Side-chain edits in an antibody Fv modelled against a Bacillus LprI family protein

The target, a Bacillus protein of the LprI lysozyme inhibitor family, or possibly one domain of it: MSSLEKQEKHSENTVTTVDIRAEINNNYQLWDNKLNEIYRVLKNNMPANAFETLKSKQIAWIKAKESRVQAIINDPNNGTMALIEADEASYTMTKERCYELVNSYMN

The starting Fv: VH: QVQLQESGPGLVKPSETLSLTCAVSGHSISSGGFWGWIRQPPGRGLEWIGSISHFGRKFTNPSLKSRATISVDTSKNQFSLKLNSVTAADTAVYYCARIGGDDSGIHYWGQGTLVTVSS VL: DIQLTQSPSFLSASVGDRVTIICRASQGISSALAWYQQKPGKAPKLLIYAASSLQSGVPSRFSGSGSGTEFTLTISSLQPEDFATYYCQQNYIKRYTFGQGTKVEIK

Folding the sequences together gives this model.
Amino acid sequence: MSSLEKQEKHSENTVTTVDIRAEINNNYQLWDNKLNEIYRVLKNNMPANAFETLKSKQIAWIKAKESRVQAIINDPNNGTMALIEADEASYTMTKERCYELVNSYMN
Amino acid sequence: QVQLQESGPGLVKPSETLSLTCAVSGHSISSGGFWGWIRQPPGRGLEWIGSISHFGRKFTNPSLKSRATISVDTSKNQFSLKLNSVTAADTAVYYCARIGGDDSGIHYWGQGTLVTVSS
Amino acid sequence: DIQLTQSPSFLSASVGDRVTIICRASQGISSALAWYQQKPGKAPKLLIYAASSLQSGVPSRFSGSGSGTEFTLTISSLQPEDFATYYCQQNYIKRYTFGQGTKVEIK
């Protein structure tokens, strides 16, 4: 986890909408890849009934993330700021989910 | 429908910290938006200070970056400005606002609060 | 960062006149420019966003044009209530800047 935080980029020179979104998306991809890895490890190492509970929670989490992202995009007052915020939501929720799964199911 | 209201002391002594809070109503900060501070010295032009989202993404005016801290408290639906080491040059009307993107402007402003820096 | 220069800084005109205010940017900002009206003791009021889009509730005598580095605010027939200071503002980079203002007095 801490090595991924070191790979993240947070430049002060990233100030246009296009560049801000590109930076967030790169950081998001690091954590999305990690989330998929964590999920595979849990699938391979948990009892089948415990994994079915986790699978249901993960499906619910994906729906919650998609719903939050859509609500941000649907705000007519933000314009292109809504796109930045939606990307931030995807990134932050995915990073937090990685830590939640590790803390709950791994040491 | 979004309403913003500044609050804080109207008088601050030189070298101390200016501290302002903006209460947001009609919209939850945690549901989105960028929130910012703009100031105007009496008889002078507008100066943007900085902006923040509830995710903690910040942009700050480079001339104020060493002294200005903007923060958000989503549980209180508020955001704040702290400006350290003030001088008479920091005397201004301070506005909070909802910040717009490339394809919009700043439609929602607070009414403004005068902060005087004086001994 | 991006400097905005307004011309003129001060103008005096009669009711009914066509008034033109120019904002020049130190670098290209596409159409990411807004215009504000400010009356004494009041917060600025958004008139024009995205260079040419009229904000809801703003009289149609106000219009904006331009892209890149040169932008124009036009009042087609000046009214007594248009006595105010006008500011342009760029939101192309997220370190926002304002023009120095144009004070409009009515003869």

The modelled site combines a helical surface, including I20, M81, I84, E85 and E88, with loops at E12–T16 and P76–G79. Antibody residues carry H: or L: for the heavy or light chain and are numbered sequentially along each; target residues have no prefix. All structures and changes in binding described here are computed, not measured. Each mutant is compared with its parent, the best design up to that point.

The first mutant is H:F55Y + H:G100A. In the parent, H:F55 of CDR-H2 lies against E88, A89 and T92, while H:G100 of CDR-H3 grazes M81. This mutant is predicted to underperform the parent by a wide margin. It has no reliable pose, so the contacts cannot show whether the added hydroxyl or the added methyl is responsible.

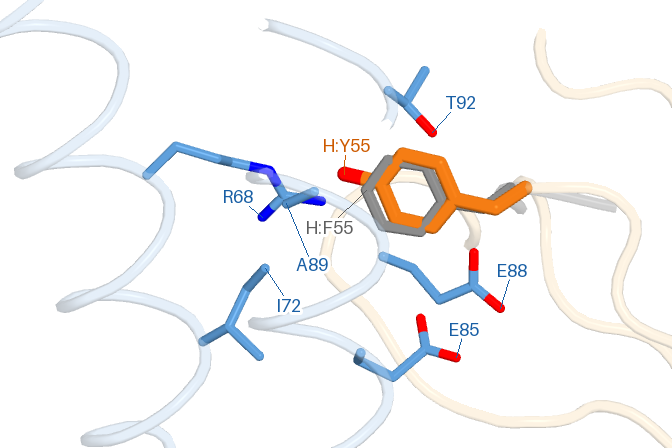
H:F55Y near R68, E85, E88, A89 and T92, with the old side chain gray, the new one orange and target residues blue. Dashes in these pictures mark polar contacts in a single prediction; the text counts only contacts that most of the models share.

In H:R57T + H:G100T, the same glycine changes along with a CDR-H2 arginine that rests on I20 and I24 and forms a salt bridge with E88. The pair greatly loosens predicted binding, and no dependable complex emerges. Threonine has neither the reach nor the charge to replace the arginine, though a branched residue at H:100 could also strain the loop.

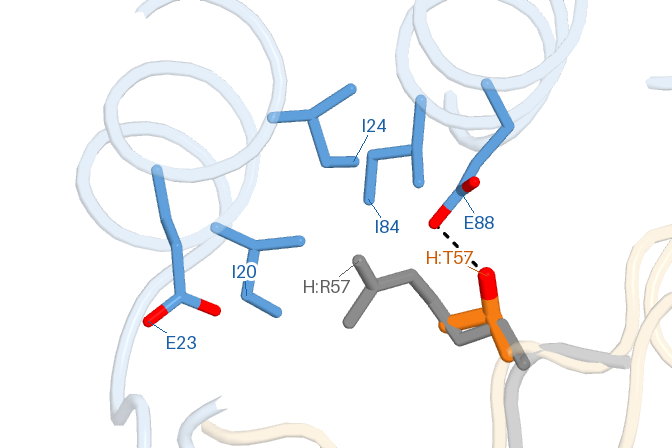
H:R57T with I20, E23, I24, I84 and E88.

H:F59Y + H:S104R alters a CDR-H2 ring that contacts I20 and a CDR-H3 serine that brushes N78. Predicted affinity improves, and this mutant becomes the parent. H:Y59 keeps the I20 contact, while H:R104 lies along G79 and hydrogen-bonds to the backbone of P76. H:D103 gains a hydrogen bond to T80, although H:R57 loses touch with I20. The arginine's reach to the target loop is a plausible cause, but neither edit is tested alone.

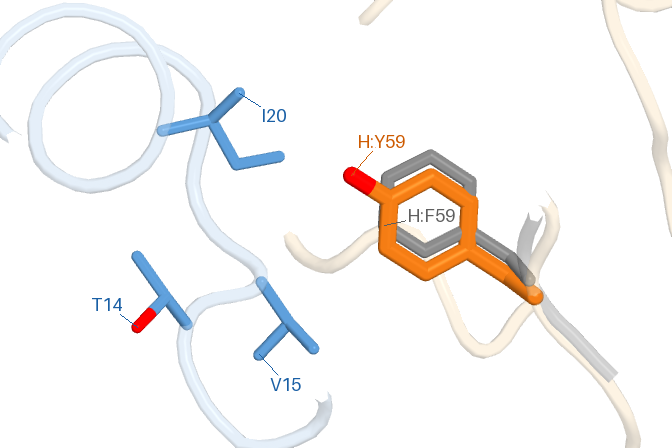
H:F59Y with T14, V15 and I20.

H:D102Y + L:R95K replaces a CDR-H3 aspartate that sits against T80 and hydrogen-bonds to both T17 and T80, plus a CDR-L3 arginine bonded to the backbone of E12. On this prediction, binding would be much weaker. The model cannot place the mutant with confidence. Tyrosine may be too large to fit between the threonines, and lysine keeps the arginine's charge but not its hydrogen-bonding geometry.

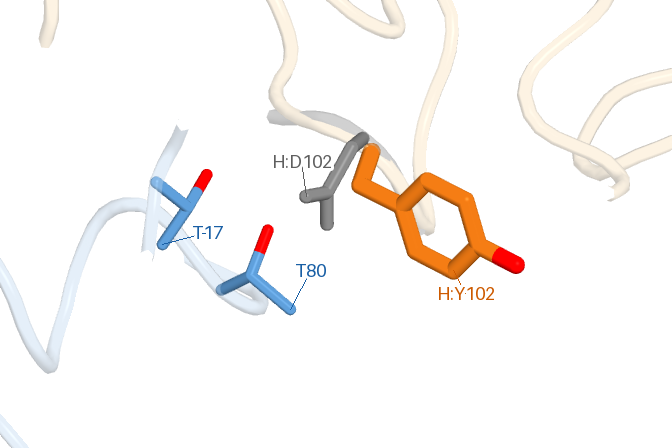
H:D102Y with T17 and T80.

H:F34G + H:D102V changes that aspartate together with a CDR-H1 phenylalanine lying against M81 and E85. The mutant falls far short of the parent in predicted binding, and its pose is unresolved. Either loss could matter, since glycine removes the ring covering M81 and a valine side chain cannot accept hydrogen bonds.

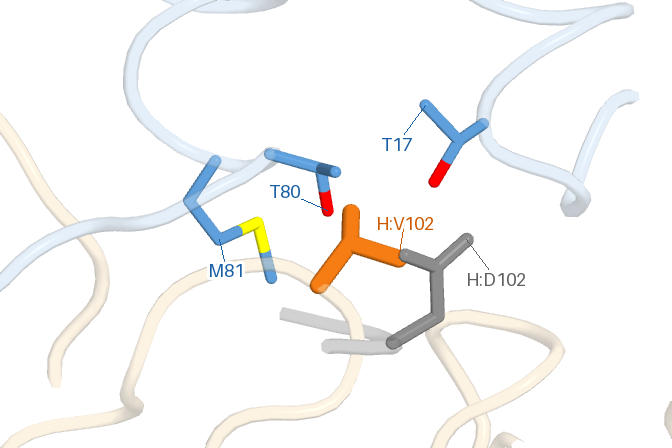
H:D102V, overlaid on the parent's pose, with T17, T80 and M81.

H:G33S + H:G101K adds side chains to two glycines. H:G33 bonds to E85 through its backbone, and H:G101 lightly touches N78, T80 and M81. Together the edits sharply loosen modelled binding and leave no trustworthy pose. These glycines may allow a close approach, or a backbone shape, that larger residues prevent.

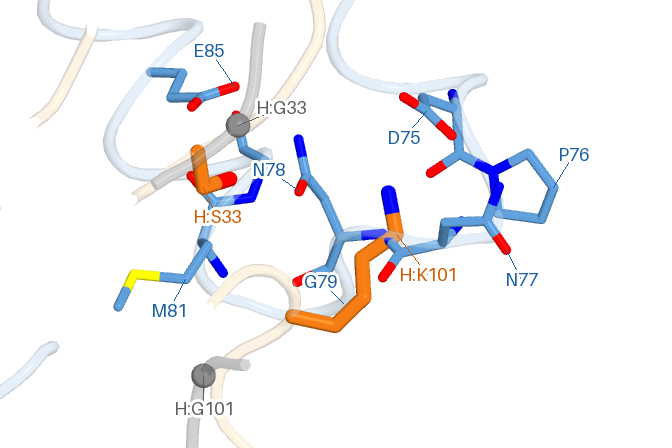
H:G101K and H:G33S, overlaid on the parent's pose, with the D75–G79 stretch, M81, A82 and E85.

H:G100V + H:D102Y revisits the glycine beside M81 and the aspartate bonded to T17 and T80. Computed affinity is greatly diminished, again without a settled complex. H:D102Y has now fared badly with different partners, which casts suspicion on it, although the valine could be harmful in its own right.

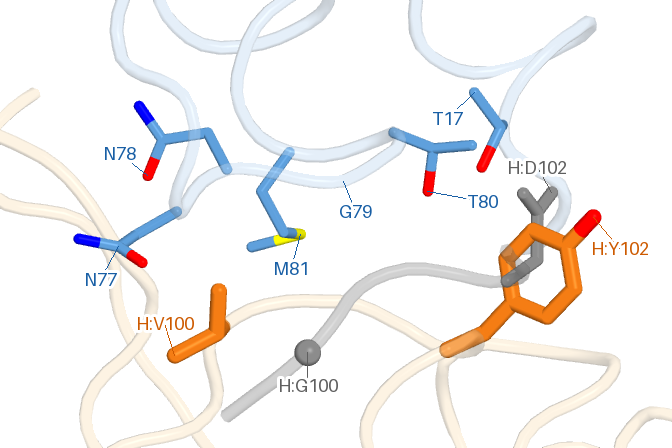
H:D102Y and H:G100V with T17, N77, N78, G79, T80 and M81.

H:G101D + L:R95F replaces the glycine next to N78, T80 and M81 and the arginine bonded to the E12 backbone. Binding is expected to be much weaker, and the placement is uncertain. A phenyl ring cannot donate the arginine's hydrogen bond, while aspartate may crowd the loop and adds negative charge near an acidic surface.

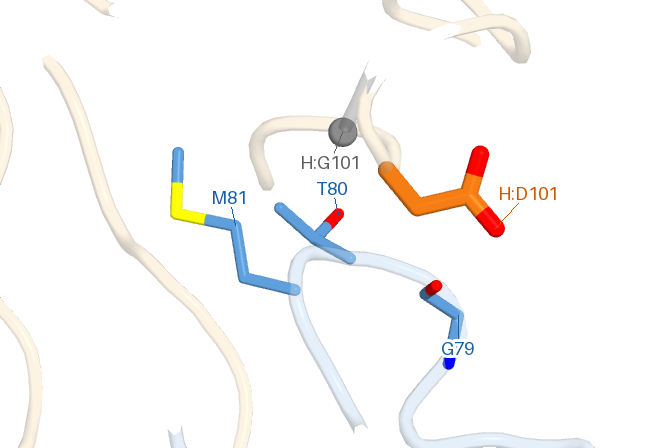
H:G101D with G79, T80 and M81.

H:F55Y is next made alone, on a ring that contacts E88 and A89 in the current parent. The mutant roughly matches the parent in predicted binding and is not carried forward. The tyrosine keeps those contacts, reaches T92 and hydrogen-bonds to R68; H:R57 regains I20, and H:Y59 bonds to the T14 backbone. Why these additions bring no clear benefit is unexplained. Their harmlessness does point to H:G100A as the problem in the first mutant, though the parent differed.

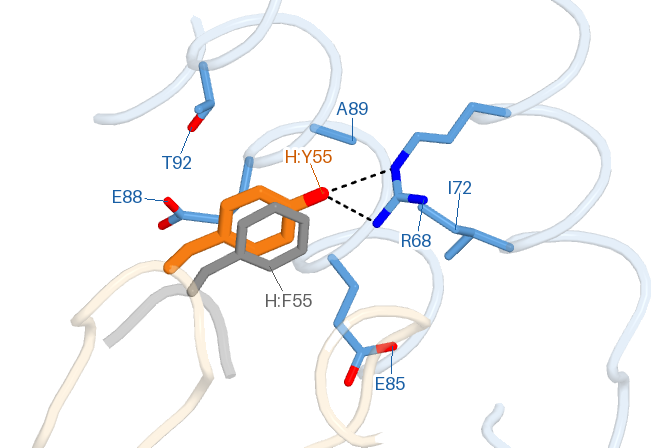
H:F55Y with R68, I72, E85, E88, A89 and T92.

L:K94Y changes a CDR-L3 lysine that pairs backbone to backbone with V15, hydrogen-bonds to T17 and touches M81. The edit tightens predicted binding and is kept in the new parent. Tyrosine retains the V15 pairing and gives up the T17 bond, but it now lies against I20, M81 and I84. This hydrophobic patch probably suits a ring better than a charged chain.

The heavy-chain contacts shift as well. H:R57 regains I20 and adds a salt bridge with E23, and H:F55 takes up a contact with E85 as H:F34 loses one. The salt bridge from H:R98 to D75 and the backbone bond from H:D102 to T80 both disappear.

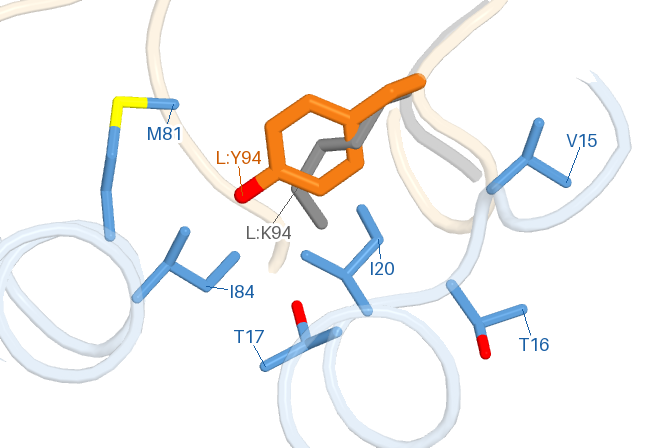
L:K94Y with V15, T16, T17, I20, M81 and I84.

H:F34K + H:R104Y replaces the ring on M81 and the arginine bonded to the P76 backbone. Predicted affinity drops far below the parent's, with no credible pose. Lysine would put a charge against methionine, and tyrosine may be unable to reproduce the arginine's bond; the two effects cannot be separated.

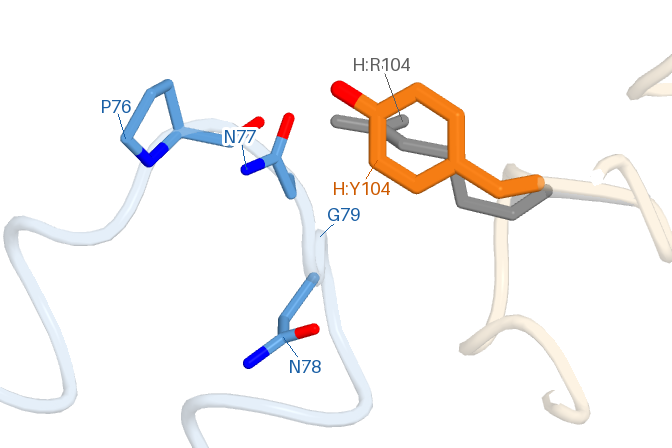
H:R104Y, overlaid on the parent's pose, with P76, N77, N78 and G79.

H:G32L + H:I99K edits residues in only marginal contact, the CDR-H1 glycine with E85 and the CDR-H3 isoleucine with M81. On this prediction, binding would be far weaker. The leucine meets N78 and E85, but the lysine finds no consistent partner. H:G33 loses its backbone bond to E85, H:R104 its bond to P76, and L:Y94 its contact with M81. One or both edits appear to unsettle the surrounding loops, at a cost the leucine's contacts do not repay.

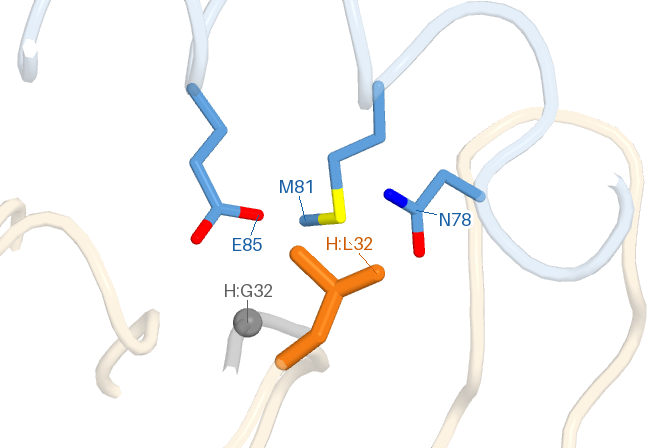
H:G32L with N78, M81 and E85.

H:D102L + L:R95P returns to the aspartate bonded to T17 and T80 and the arginine bonded to the E12 backbone. The mutant badly underperforms the parent in modelled binding and cannot be positioned reliably. Neither new side chain can make those hydrogen bonds, and proline may also distort CDR-L3 beside its pairing with V15.

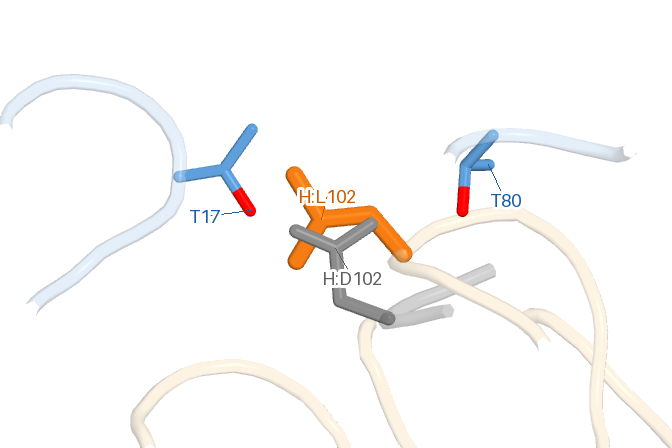
H:D102L with T17 and T80.

L:I93T + L:Y96I changes a CDR-L3 isoleucine resting on V15 and a tyrosine that just reaches M81. The pair tightens predicted binding and is carried forward. L:T93 still contacts V15, whereas L:I96 has no persistent contact with the target. The gains lie elsewhere: H:Y59 against T14, H:D102 against T80, and a hydrogen bond from L:R95 to N13. The smaller residues may let the loops settle more closely, but neither can be credited individually.

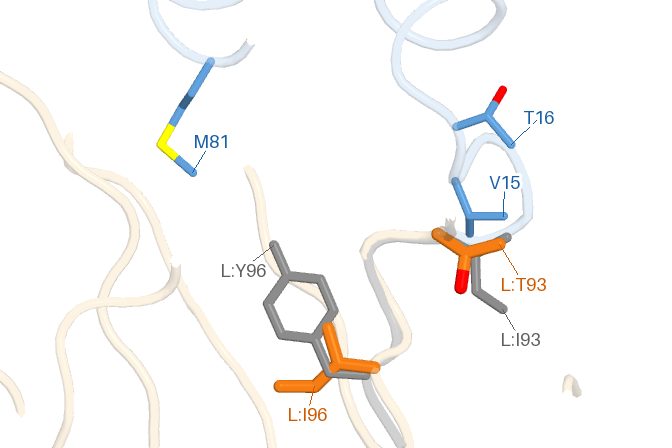
L:I93T and L:Y96I with V15, T16 and M81.

L:Y92L replaces a CDR-L3 ring that lies against T16. Predicted affinity is about the same, and the parent is retained. Leucine only skims V15, T16 and T17, and H:F55 loses its contact with E85, suggesting that the ring at L:92 contributes little.

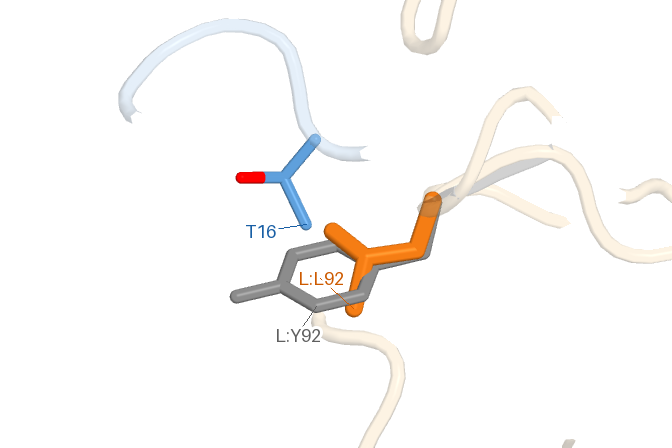
L:Y92L with T16.

The best design overall carries H:F59Y + H:S104R + L:I93T + L:K94Y + L:Y96I. It is predicted to bind far better than the starting Fv, through a confidently modelled interface.

Its sequence: VH: QVQLQESGPGLVKPSETLSLTCAVSGHSISSGGFWGWIRQPPGRGLEWIGSISHFGRKYTNPSLKSRATISVDTSKNQFSLKLNSVTAADTAVYYCARIGGDDRGIHYWGQGTLVTVSS VL: DIQLTQSPSFLSASVGDRVTIICRASQGISSALAWYQQKPGKAPKLLIYAASSLQSGVPSRFSGSGSGTEFTLTISSLQPEDFATYYCQQNYTYRITFGQGTKVEIK

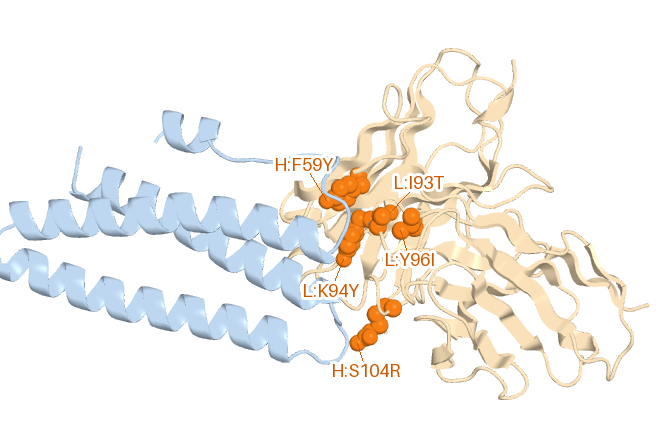
The final complex, with the target pale blue, the Fv pale orange and side chains that differ from the start as orange spheres.

The predictions favor aromatic cover for the target's hydrophobic patch. The clearest case is tyrosine at L:94 against I20, M81 and I84, the only improvement traced to a single edit. H:F34 also covers M81, H:Y59 spans I20 and the E12–V15 loop, and either phenylalanine or tyrosine serves at H:55 beside E88 and A89. Around this patch, the favored design offers positive charge to acidic residues, with H:R57 meeting E23 and E88 and H:K65 meeting E12. It also supplies hydrogen-bonding side chains: aspartate at H:102 for T17 and T80, aspartate at H:103 for T80, arginine at H:104 for the P76 backbone, and arginine at L:95 for E12 and N13. Smaller residues at L:93 and L:96 are favored as a pair, and L:92 tolerates leucine.

The predictions argue against adding side chains to the glycines at H:32, H:33, H:100 and H:101, placing lysine near M81 at H:34 or H:99, and replacing H:R57, H:D102 or L:R95. Each of these cautions rests on paired edits, so the cost at any one position remains an inference.